# Reading the interface between a minibinder and a Lactobacillus recombinase

The starting design is an 85-residue minibinder against a recombinase from Lactobacillus equicursoris, or possibly one domain of it. Every structure and binding outcome here is computed, not measured.

Target sequence: MAKFKNYHLDKYIDFEDNYGPIIEDSPEFGQILLDNKDCLEMFTRELEAKFTEKTVRKHLSNVEVYLNDFLALRLGEGPGEGCDVDNLNSFFSWMPSHLMYSDESTVKDTIAGLKRFFKLMLDKGVIEKVEYQEFLEMVKDNKEYWLEEMAQFNNFDDDSDFFFDY

Starting binder: RLVYDIELMTLKKAKSVLEEMKEDKKEFKQAVREIEEELSDGSVSDERREELEEDKSLAKWFVRRFNIFIKAAKEEIKKKEEEAQ

Backbone model:
């Protein structure tokens, strides 16, 4: 049963279009995606209290990619596993080759969104204080590496590829 | 949504997405050609020229990204076909 009567999230994400078939066909992934939907609803409401619609869409979209496209669908893991250093390193290494519209600003914006999201998860008791503190330290330690990885990926032999048809 | 995780797709869906990416690439390549044609017109204002150069750079960036993603999709589709045997 849905946790919320009205989802503010629906203004920003067509959850049924994006994930409906997977939810119907896979009870394990389906429950993780439904749990994520409720976490993202709490996040949507938090963001709407502070930001314009444009900023809400940006943070929500970036965090959705991490929670749904990476943790849930690729790893089979819920939002409580999101602060893990191996998961985050793997995610930022995955992003350049799987998120079509990604660059260094995407890395920076996703970090900002994740900091806000996991602070909310701490406040709601989904994660513990030690997990949040370790997340913050891990981000500080690895942000430059993730930015360098993205920059390197985007500098590959670009003019030679323009004229080839695959 | 511009997330392309071909590994997680069925073979049928992966092939459909590959064709969509090829069509998108062609559209960006055509946009570059149209921009270059307009830039060759000596009457283009300095302000318009700056806008066109920015648009061209972005369109070329997308063509490069689609080339990378299309290559990866073709490799993954081939792998899926071999596994189905």
């Amino acid at each position: 049963m849905a946790k919320f009567k009205n989802y503010h999230l629906d203004k920003y994400i067509d959850f049924e279009d994006n994930y409906g078939p997977i939810i119907e066909d896979s009870p394990e992934f389906g429950q993780i995606l439904l749990d994520n939907k409720d976490c993202l609803e709490m996040f949507t409401r938090e963001l709407e209290a502070k930001f314009t619609e444009k900023t809400v869409r940006k943070h929500l979209s970036n965090v959705e990619v991490y929670l749904n496209d990476f943790l849930a669908l690729r790893l089979g893991e819920g939002p409580g596993e999101g602060c893990d250093v191996d998961n985050l390193n793997s995610f930022f290494s995955w992003m350049p080759s799987h998120l079509m519209y990604s660059d260094e600003s995407t890395v920076k914006d996703t970090i900002a969104g994740l900091k806000r999201f996991f602070k909310l998860m701490l406040d709601k008791g989904v994660i513990e204080k030690v997990e949040y503190q370790e997340f913050l330290e891990m981000v500080k330690d690895n942000k430059e590496y993730w930015l360098e990885e993205m920059a390197q990926f985007n500098n590959f032999d670009d003019d030679s590829d323009f004229f080839f048809d695959y | 949504r511009l997330v392309y995780d071909i590994e997680l797709m069925t073979l049928k869906k992966a092939k459909s997405v590959l064709e969509e990416m090829k069509e998108d690439k062609k559209e960006f390549k055509q946009a570059v050609r149209e921009i270059e044609e307009e830039l060759s017109d000596g009457s283009v204002s300095d302000e318009r020229r700056e806008e066109l150069e920015e648009d061209k750079s972005l369109a070329k960036w997308f063509v490069r990204r689609f080339n990378i993603f299309i290559k990866a999709a073709k490799e993954e589709i081939k792998k899926k076909e071999e596994e189905a045997q």

The binder has an N-terminal loop and two helices. The loop pairs backbone to backbone with target His98 and Met100, and forms salt bridges with target Asp69 and Arg74. Helix 2 lies against the target's 96–102 segment and Phe153, and both helices reach the target's acidic, aromatic tail.

All substitutions are in the binder. Each variant is built on and compared with the reference, meaning the best design so far.

## Variant 1

Changing glutamate 7 to lysine, lysine 22 to glutamine, asparagine 67 to proline and lysine 74 to arginine is expected to reduce affinity. No reliable pose emerges. Binder Glu7 had paired with target Arg74, which a lysine could repel. Binder Asn67 had hydrogen-bonded to the backbone of target Asp161, and proline could both remove that bond and kink helix 2. Neither effect is tested alone.

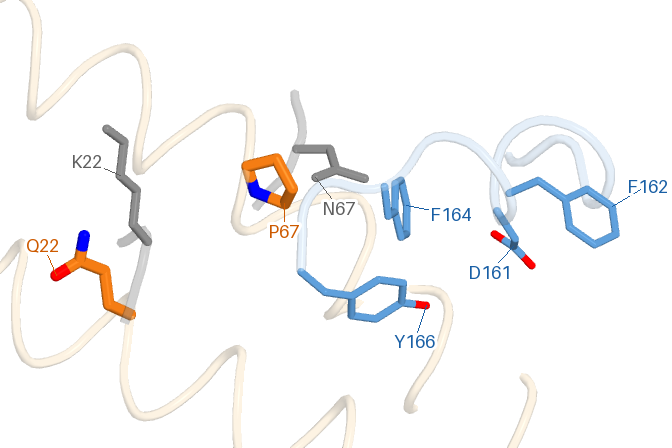
Asparagine 67 to proline and lysine 22 to glutamine near target Asp161, Phe162, Phe164 and Tyr166, with old side chains gray, new ones orange and target residues blue. Each close-up shows one of several predicted models, with close polar atoms joined by dashes; the text goes by what most predictions agree on, which may be fewer bonds.

## Variant 2

With arginine 1 to threonine, lysine 22 to methionine, arginine 65 to phenylalanine and lysine 74 to tryptophan, predicted affinity falls sharply. The binder cannot be placed confidently. Its Arg65 is a plausible culprit: it hydrogen-bonds to the backbone of target Pro96, Leu99 and Met100, as well as to Ser102 and Asn154. A phenyl ring has no donors to offer them.

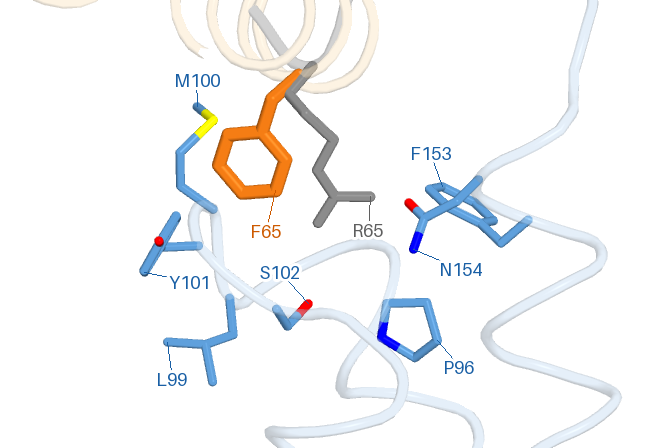
Arginine 65 to phenylalanine, overlaid on the reference pose, near target Pro96, Leu99, Met100, Ser102 and Asn154.

## Variant 3

Arginine 1 to histidine is favored by the calculation and becomes the reference. Arginine had a hydrogen bond to target Tyr19 and a salt bridge to Asp69, while histidine only brushes target Val65, Leu99 and Tyr101. Farther along the loop, however, binder Leu8 now packs against target Tyr19 and Ile22, and binder Met9 against Tyr19. Releasing the arginine may let the loop settle onto this hydrophobic patch.

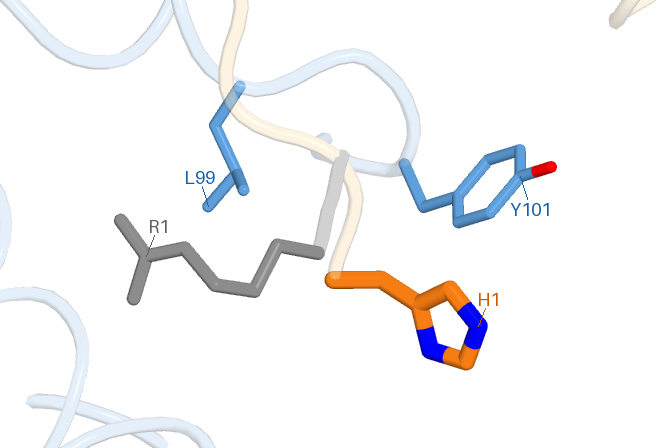
Arginine 1 to histidine near target Leu99 and Tyr101, with the earlier binder overlaid on the variant's pose.

## Variant 4

Tyrosine 4 to phenylalanine, glutamate 7 to asparagine and phenylalanine 69 to asparagine together are strongly disfavored by the calculation. The pose is uncertain. Binder Phe69 had covered target Ser97 through Met100, a surface that a small polar amide would probably fill poorly. Binder Glu7 also gives up the charge that paired with target Arg74.

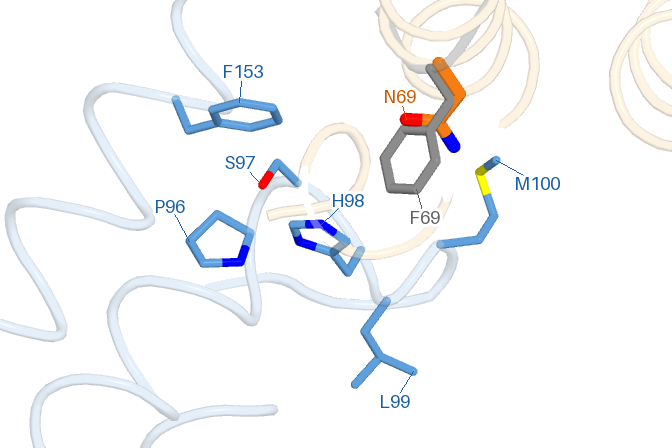
Phenylalanine 69 to asparagine, overlaid on the reference pose, beside target residues 96–100 and Phe153.

## Variant 5

The combination of tyrosine 4 to threonine, leucine 8 to lysine, phenylalanine 62 to leucine and arginine 65 to tyrosine is expected to reduce affinity greatly. There is no dependable model of the complex. Lysine would bring a charge to the target's Tyr19, Ile22 and Leu73 patch, and tyrosine is unlikely to reproduce the hydrogen-bond network of binder Arg65. The blame cannot be apportioned.

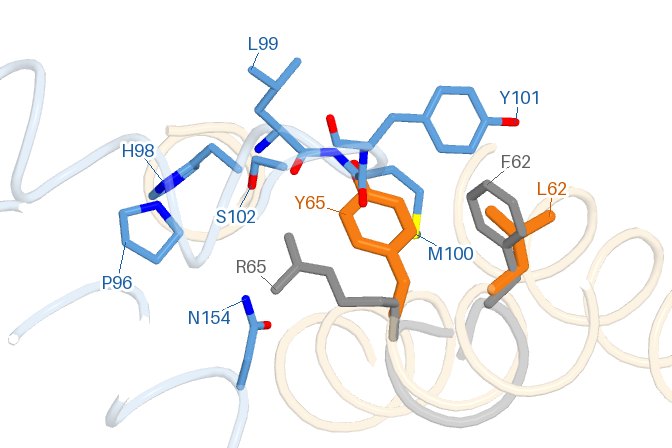
Arginine 65 to tyrosine and phenylalanine 62 to leucine, overlaid on the reference pose, near target residues 98–102 and Asn154.

## Variant 6

Leucine 2 to valine, valine 3 to methionine, phenylalanine 66 to glutamate and phenylalanine 69 to tyrosine make predicted affinity fall steeply. No convincing pose is found. Binder Phe66 and Phe69 had both rested on target Met100, where a carboxylate or hydroxyl may be costly to bury. Methionine might also crowd binder Val3's place against target Val65, Asp69 and Trp94.

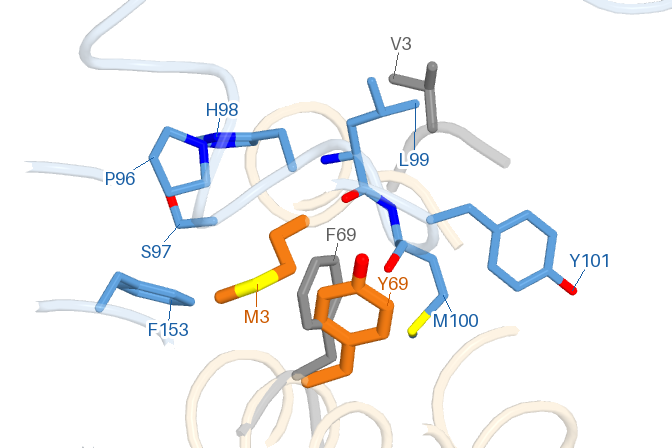
Valine 3 to methionine and phenylalanine 69 to tyrosine, overlaid on the reference pose, near target residues 96–101 and Phe153.

## Variant 7

On changing valine 3 to isoleucine, predicted affinity falls. Isoleucine keeps valine's contacts with target Val65, Asp69 and Trp94 and adds Leu99. Yet binder Leu8 loses target Ile22, and binder Met9 loses target Tyr19. The extra bulk may shift the loop enough to cost more than it gains.

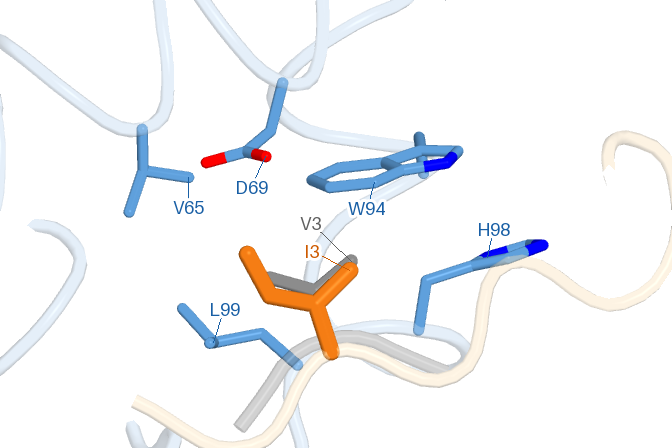
Valine 3 to isoleucine among target Val65, Asp69, Trp94, His98 and Leu99.

## Variant 8

Glutamate 37 to lysine is disfavored by the calculation. Neither side chain at this helix 1 position touches the target consistently. A distant hydrogen bond between binder Asp5 and target Trp94 disappears, but the contacts offer no clear explanation.

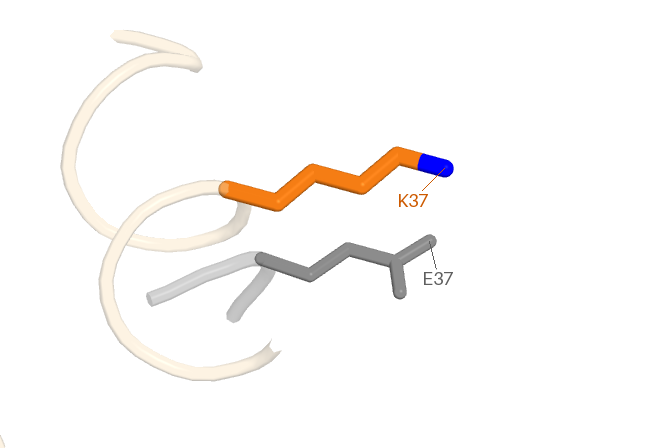
Glutamate 37 to lysine, with no target residue close enough to draw.

## Variant 9

Serine 40 to alanine, tryptophan 61 to phenylalanine and isoleucine 68 to alanine are together expected to enhance affinity, and all are carried forward. Binder Phe61 meets target Asp103 and Asn154, whereas tryptophan lay on Ser102. Binder Ala68 keeps target Phe153 but gives up Phe156, and position 40 stays out of contact. Binder Lys25 and Lys29 gain salt bridges to target Asp161. Smaller side chains on helix 2 may help the target's tail fit, though no substitution earns individual credit.

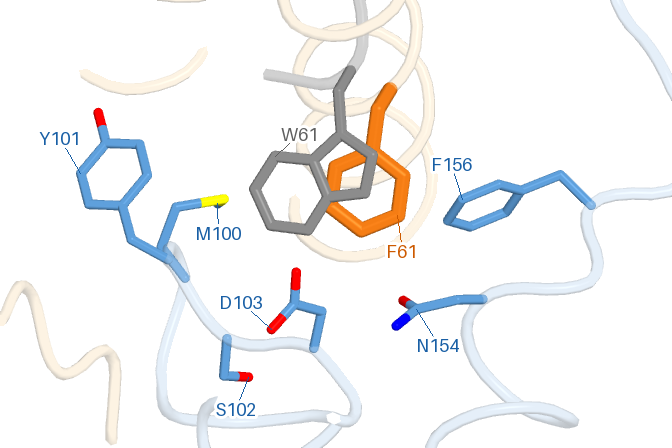
Tryptophan 61 to phenylalanine near target Ser102, Asp103, Asn154 and Phe156.

## Variant 10

Phenylalanine 66 to tyrosine is expected to reduce affinity. The ring stays on target Met100, and its hydroxyl adds a hydrogen bond to target Tyr101. Meanwhile binder Asp5 and Leu8 lose target Tyr19, and Leu8 also loses Ile22. The new bond apparently does not make up for the poorer loop packing.

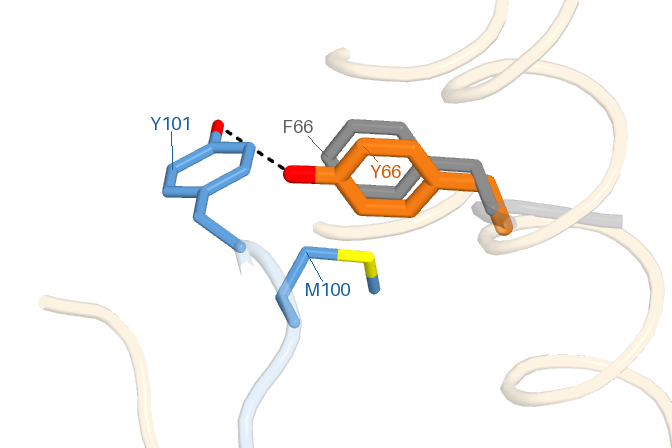
Phenylalanine 66 to tyrosine beside target Met100 and Tyr101.

## Variant 11

For histidine 1 to arginine, lysine 29 to phenylalanine, phenylalanine 66 to isoleucine and alanine 68 to valine, predicted affinity falls. In the current reference, binder His1 hydrogen-bonds to target Ser61 and Asn62. Arginine instead reaches target Tyr19, Glu64 and Asp69, while binder Leu8 leaves target Tyr19 and Ile22, consistent with the trade seen in variant 3. Binder Phe29 swaps salt bridges with target Asp161 and Asp165 for packing on Phe162. Binder Ile66 keeps target Met100 and adds Tyr101, but binder Val68 only grazes target Phe153 and Phe156.

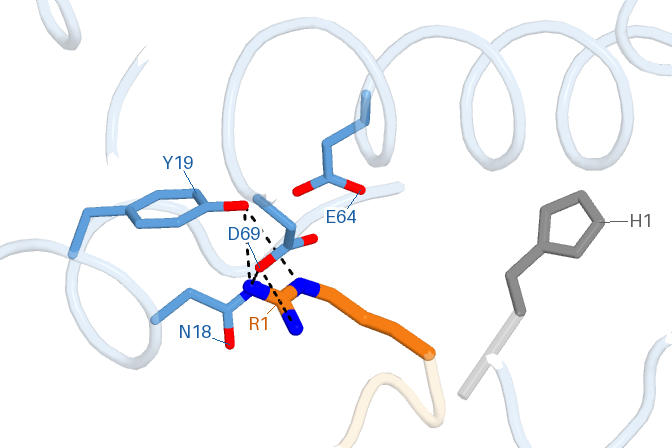
Histidine 1 to arginine near target Asn18, Tyr19, Glu64 and Asp69, with the earlier binder overlaid on the variant's pose.

## Variant 12

Leucine 8 to threonine, phenylalanine 28 to tyrosine, lysine 60 to glutamate and phenylalanine 69 to asparagine are heavily disfavored by the calculation. The modelled pose is unreliable. Hydrophobic contact probably shrinks at binder positions 8 and 69, and glutamate at 60, where lysine lay on target Phe162, could be repelled by the acidic tail.

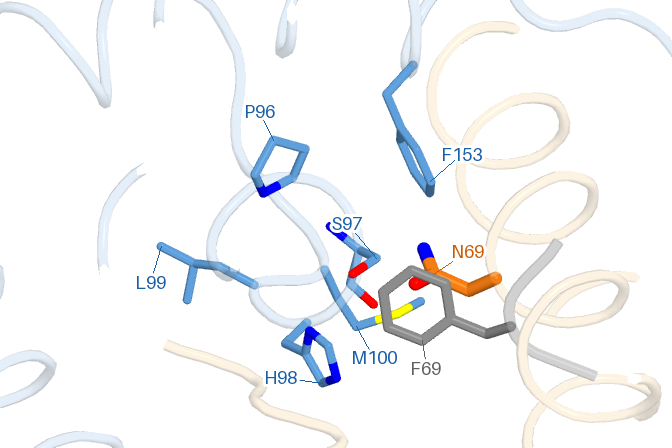
Phenylalanine 69 to asparagine beside target residues 96–100 and Phe153.

## Variant 13

With histidine 1 to threonine, threonine 10 to phenylalanine, lysine 60 to tyrosine and phenylalanine 69 to tyrosine, predicted affinity falls a long way. No trustworthy pose results. Large rings replace binder residues that touched target Pro21 and Phe162. Tyrosine at binder position 69 recurs from variant 6, hinting that the site has no room for a hydroxyl, although other changes accompany it both times.

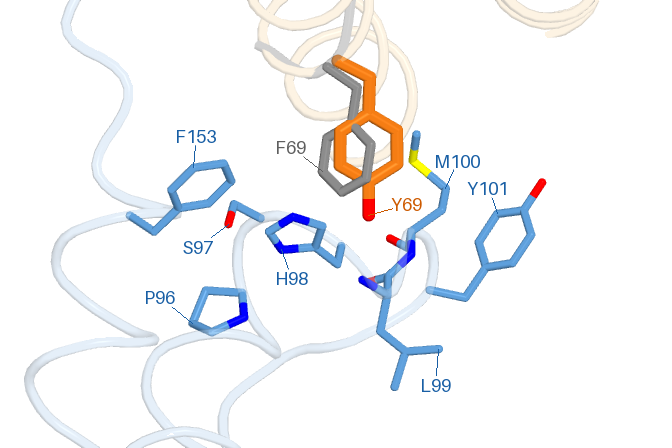
Phenylalanine 69 to tyrosine, overlaid on the reference pose, beside target residues 96–101 and Phe153.

## Variant 14

Serine 16 to glutamate leaves predicted affinity essentially unchanged, so the reference stays. That fits a helix 1 position where neither residue makes lasting contact with the target.

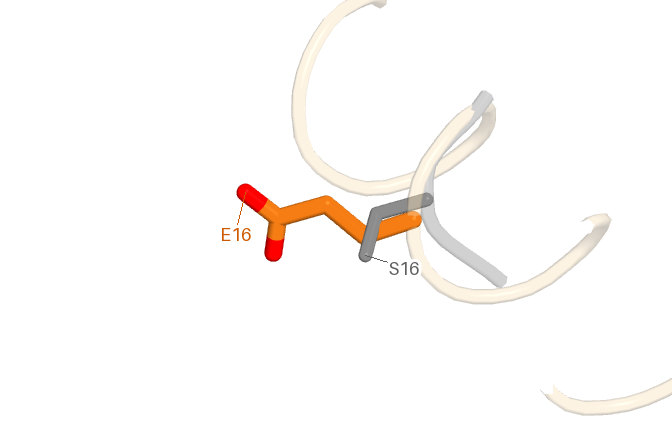
Serine 16 to glutamate, with no target residue close enough to draw.

## Variant 15

Changing phenylalanine 28 to glutamate, lysine 60 to alanine and phenylalanine 62 to methionine is expected to reduce affinity. Binder position 28 lets go of target Tyr101 and position 60 of target Phe162, while binder Met62 keeps target Tyr101 and adds Met100. Binder Lys25 also loses its salt bridge to target Asp161. Less packing and a more negative binder could both contribute.

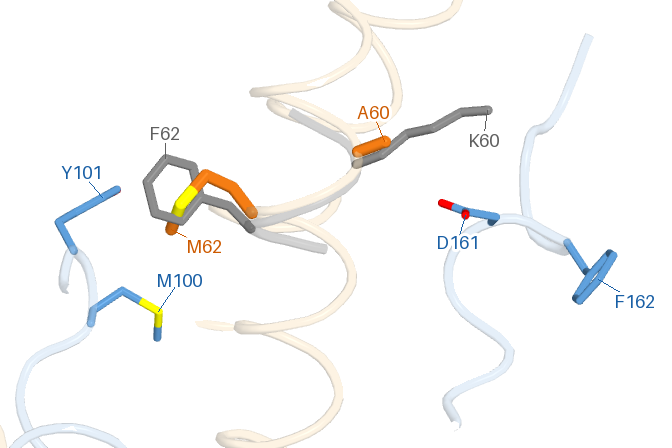
Phenylalanine 62 to methionine and lysine 60 to alanine near target Met100, Tyr101, Asp161 and Phe162.

## Variant 16

Lysine 13 to arginine, lysine 29 to glutamate, phenylalanine 62 to tyrosine and phenylalanine 69 to methionine are jointly disfavored by the calculation. Binder Arg13 still touches target Asn18 but without lysine's hydrogen bond, and binder Tyr62 stays on target Tyr101. Binder Glu29 loses the salt bridges to target Asp161 and Asp165, as expected for like charges. Binder Met69 holds target Met100 and Phe153 but no longer covers Ser97 through Leu99, suggesting that the broad ring matters.

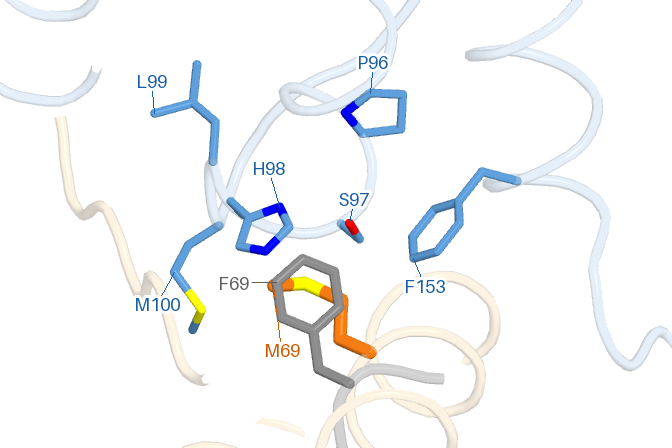
Phenylalanine 69 to methionine beside target residues 96–100 and Phe153.

## Variant 17

With serine 16 to glutamate, aspartate 24 to serine, serine 57 to lysine and phenylalanine 62 to tyrosine, predicted affinity rises, and all four are kept. Binder positions 16, 24 and 57 make no persistent contact before or after. Binder Tyr62 retains target Tyr101, and binder Leu2 gains packing on target Met100. These contacts explain little. Removing an acid at 24 and adding a base at 57 might suit the acidic target, but only the substitution at 16 was tried alone, and it made no real difference.

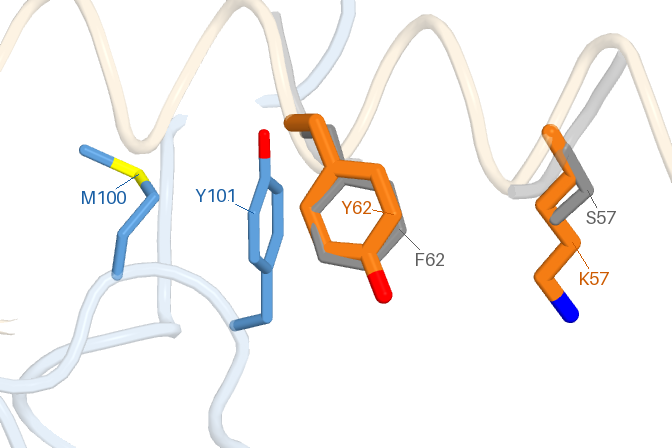
Phenylalanine 62 to tyrosine and serine 57 to lysine, with target Met100 and Tyr101.

## What this target wants from a binder

The best design is variant 17: HLVYDIELMTLKKAKEVLEEMKESKKEFKQAVREIEEELADGSVSDERREELEEDKKLAKFYVRRFNAFIKAAKEEIKKKEEEAQ

It accumulates the substitutions of variants 3, 9 and 17. Its interface is modelled with confidence, and its predicted affinity is far above that of the start.

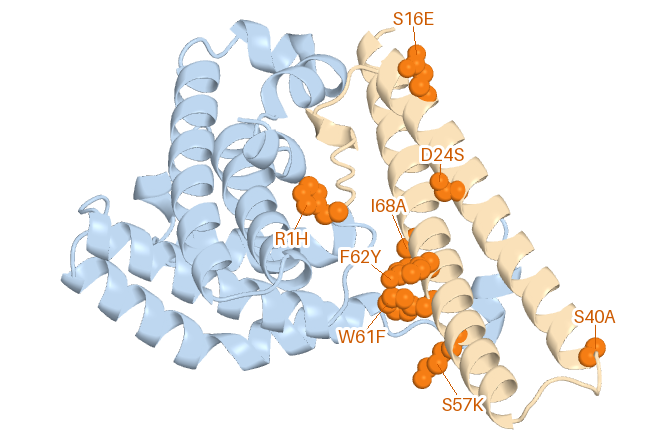
The final complex, with the target pale blue, the binder pale orange and side chains that differ from the start as orange spheres.

In the binder's loop, the predictions favor histidine over arginine at position 1, valine over isoleucine at 3, and hydrophobic Leu8 and Met9 against the target's Tyr19 patch. Throughout the improved designs' final pose, binder Leu2 and Tyr4 pair with the backbone of target Met100 and His98, and binder Asp5 balances target Arg74.

On helix 2, they favor Arg65 donating hydrogen bonds to the target backbone, with Phe66 and Phe69 on target Met100. The evidence for Arg65 and Phe69 comes only from combined substitutions. Aromatic rings at binder positions 28 and 62 suit target Tyr101, and the smaller Phe61 and Ala68 are favored as part of a set. Near the target's tail, the favored design has Lys29 and Arg64 pairing with target Asp165 and Asp159, and Val32, Lys60 and Val63 resting on target Phe162.

The predictions argue against aromatic replacements for binder Arg65, polar groups at binder positions 8, 66 and 69, and new acids facing the target's tail. They also warn against judging a substitution by its own new contact, since a local gain can come with lost packing elsewhere.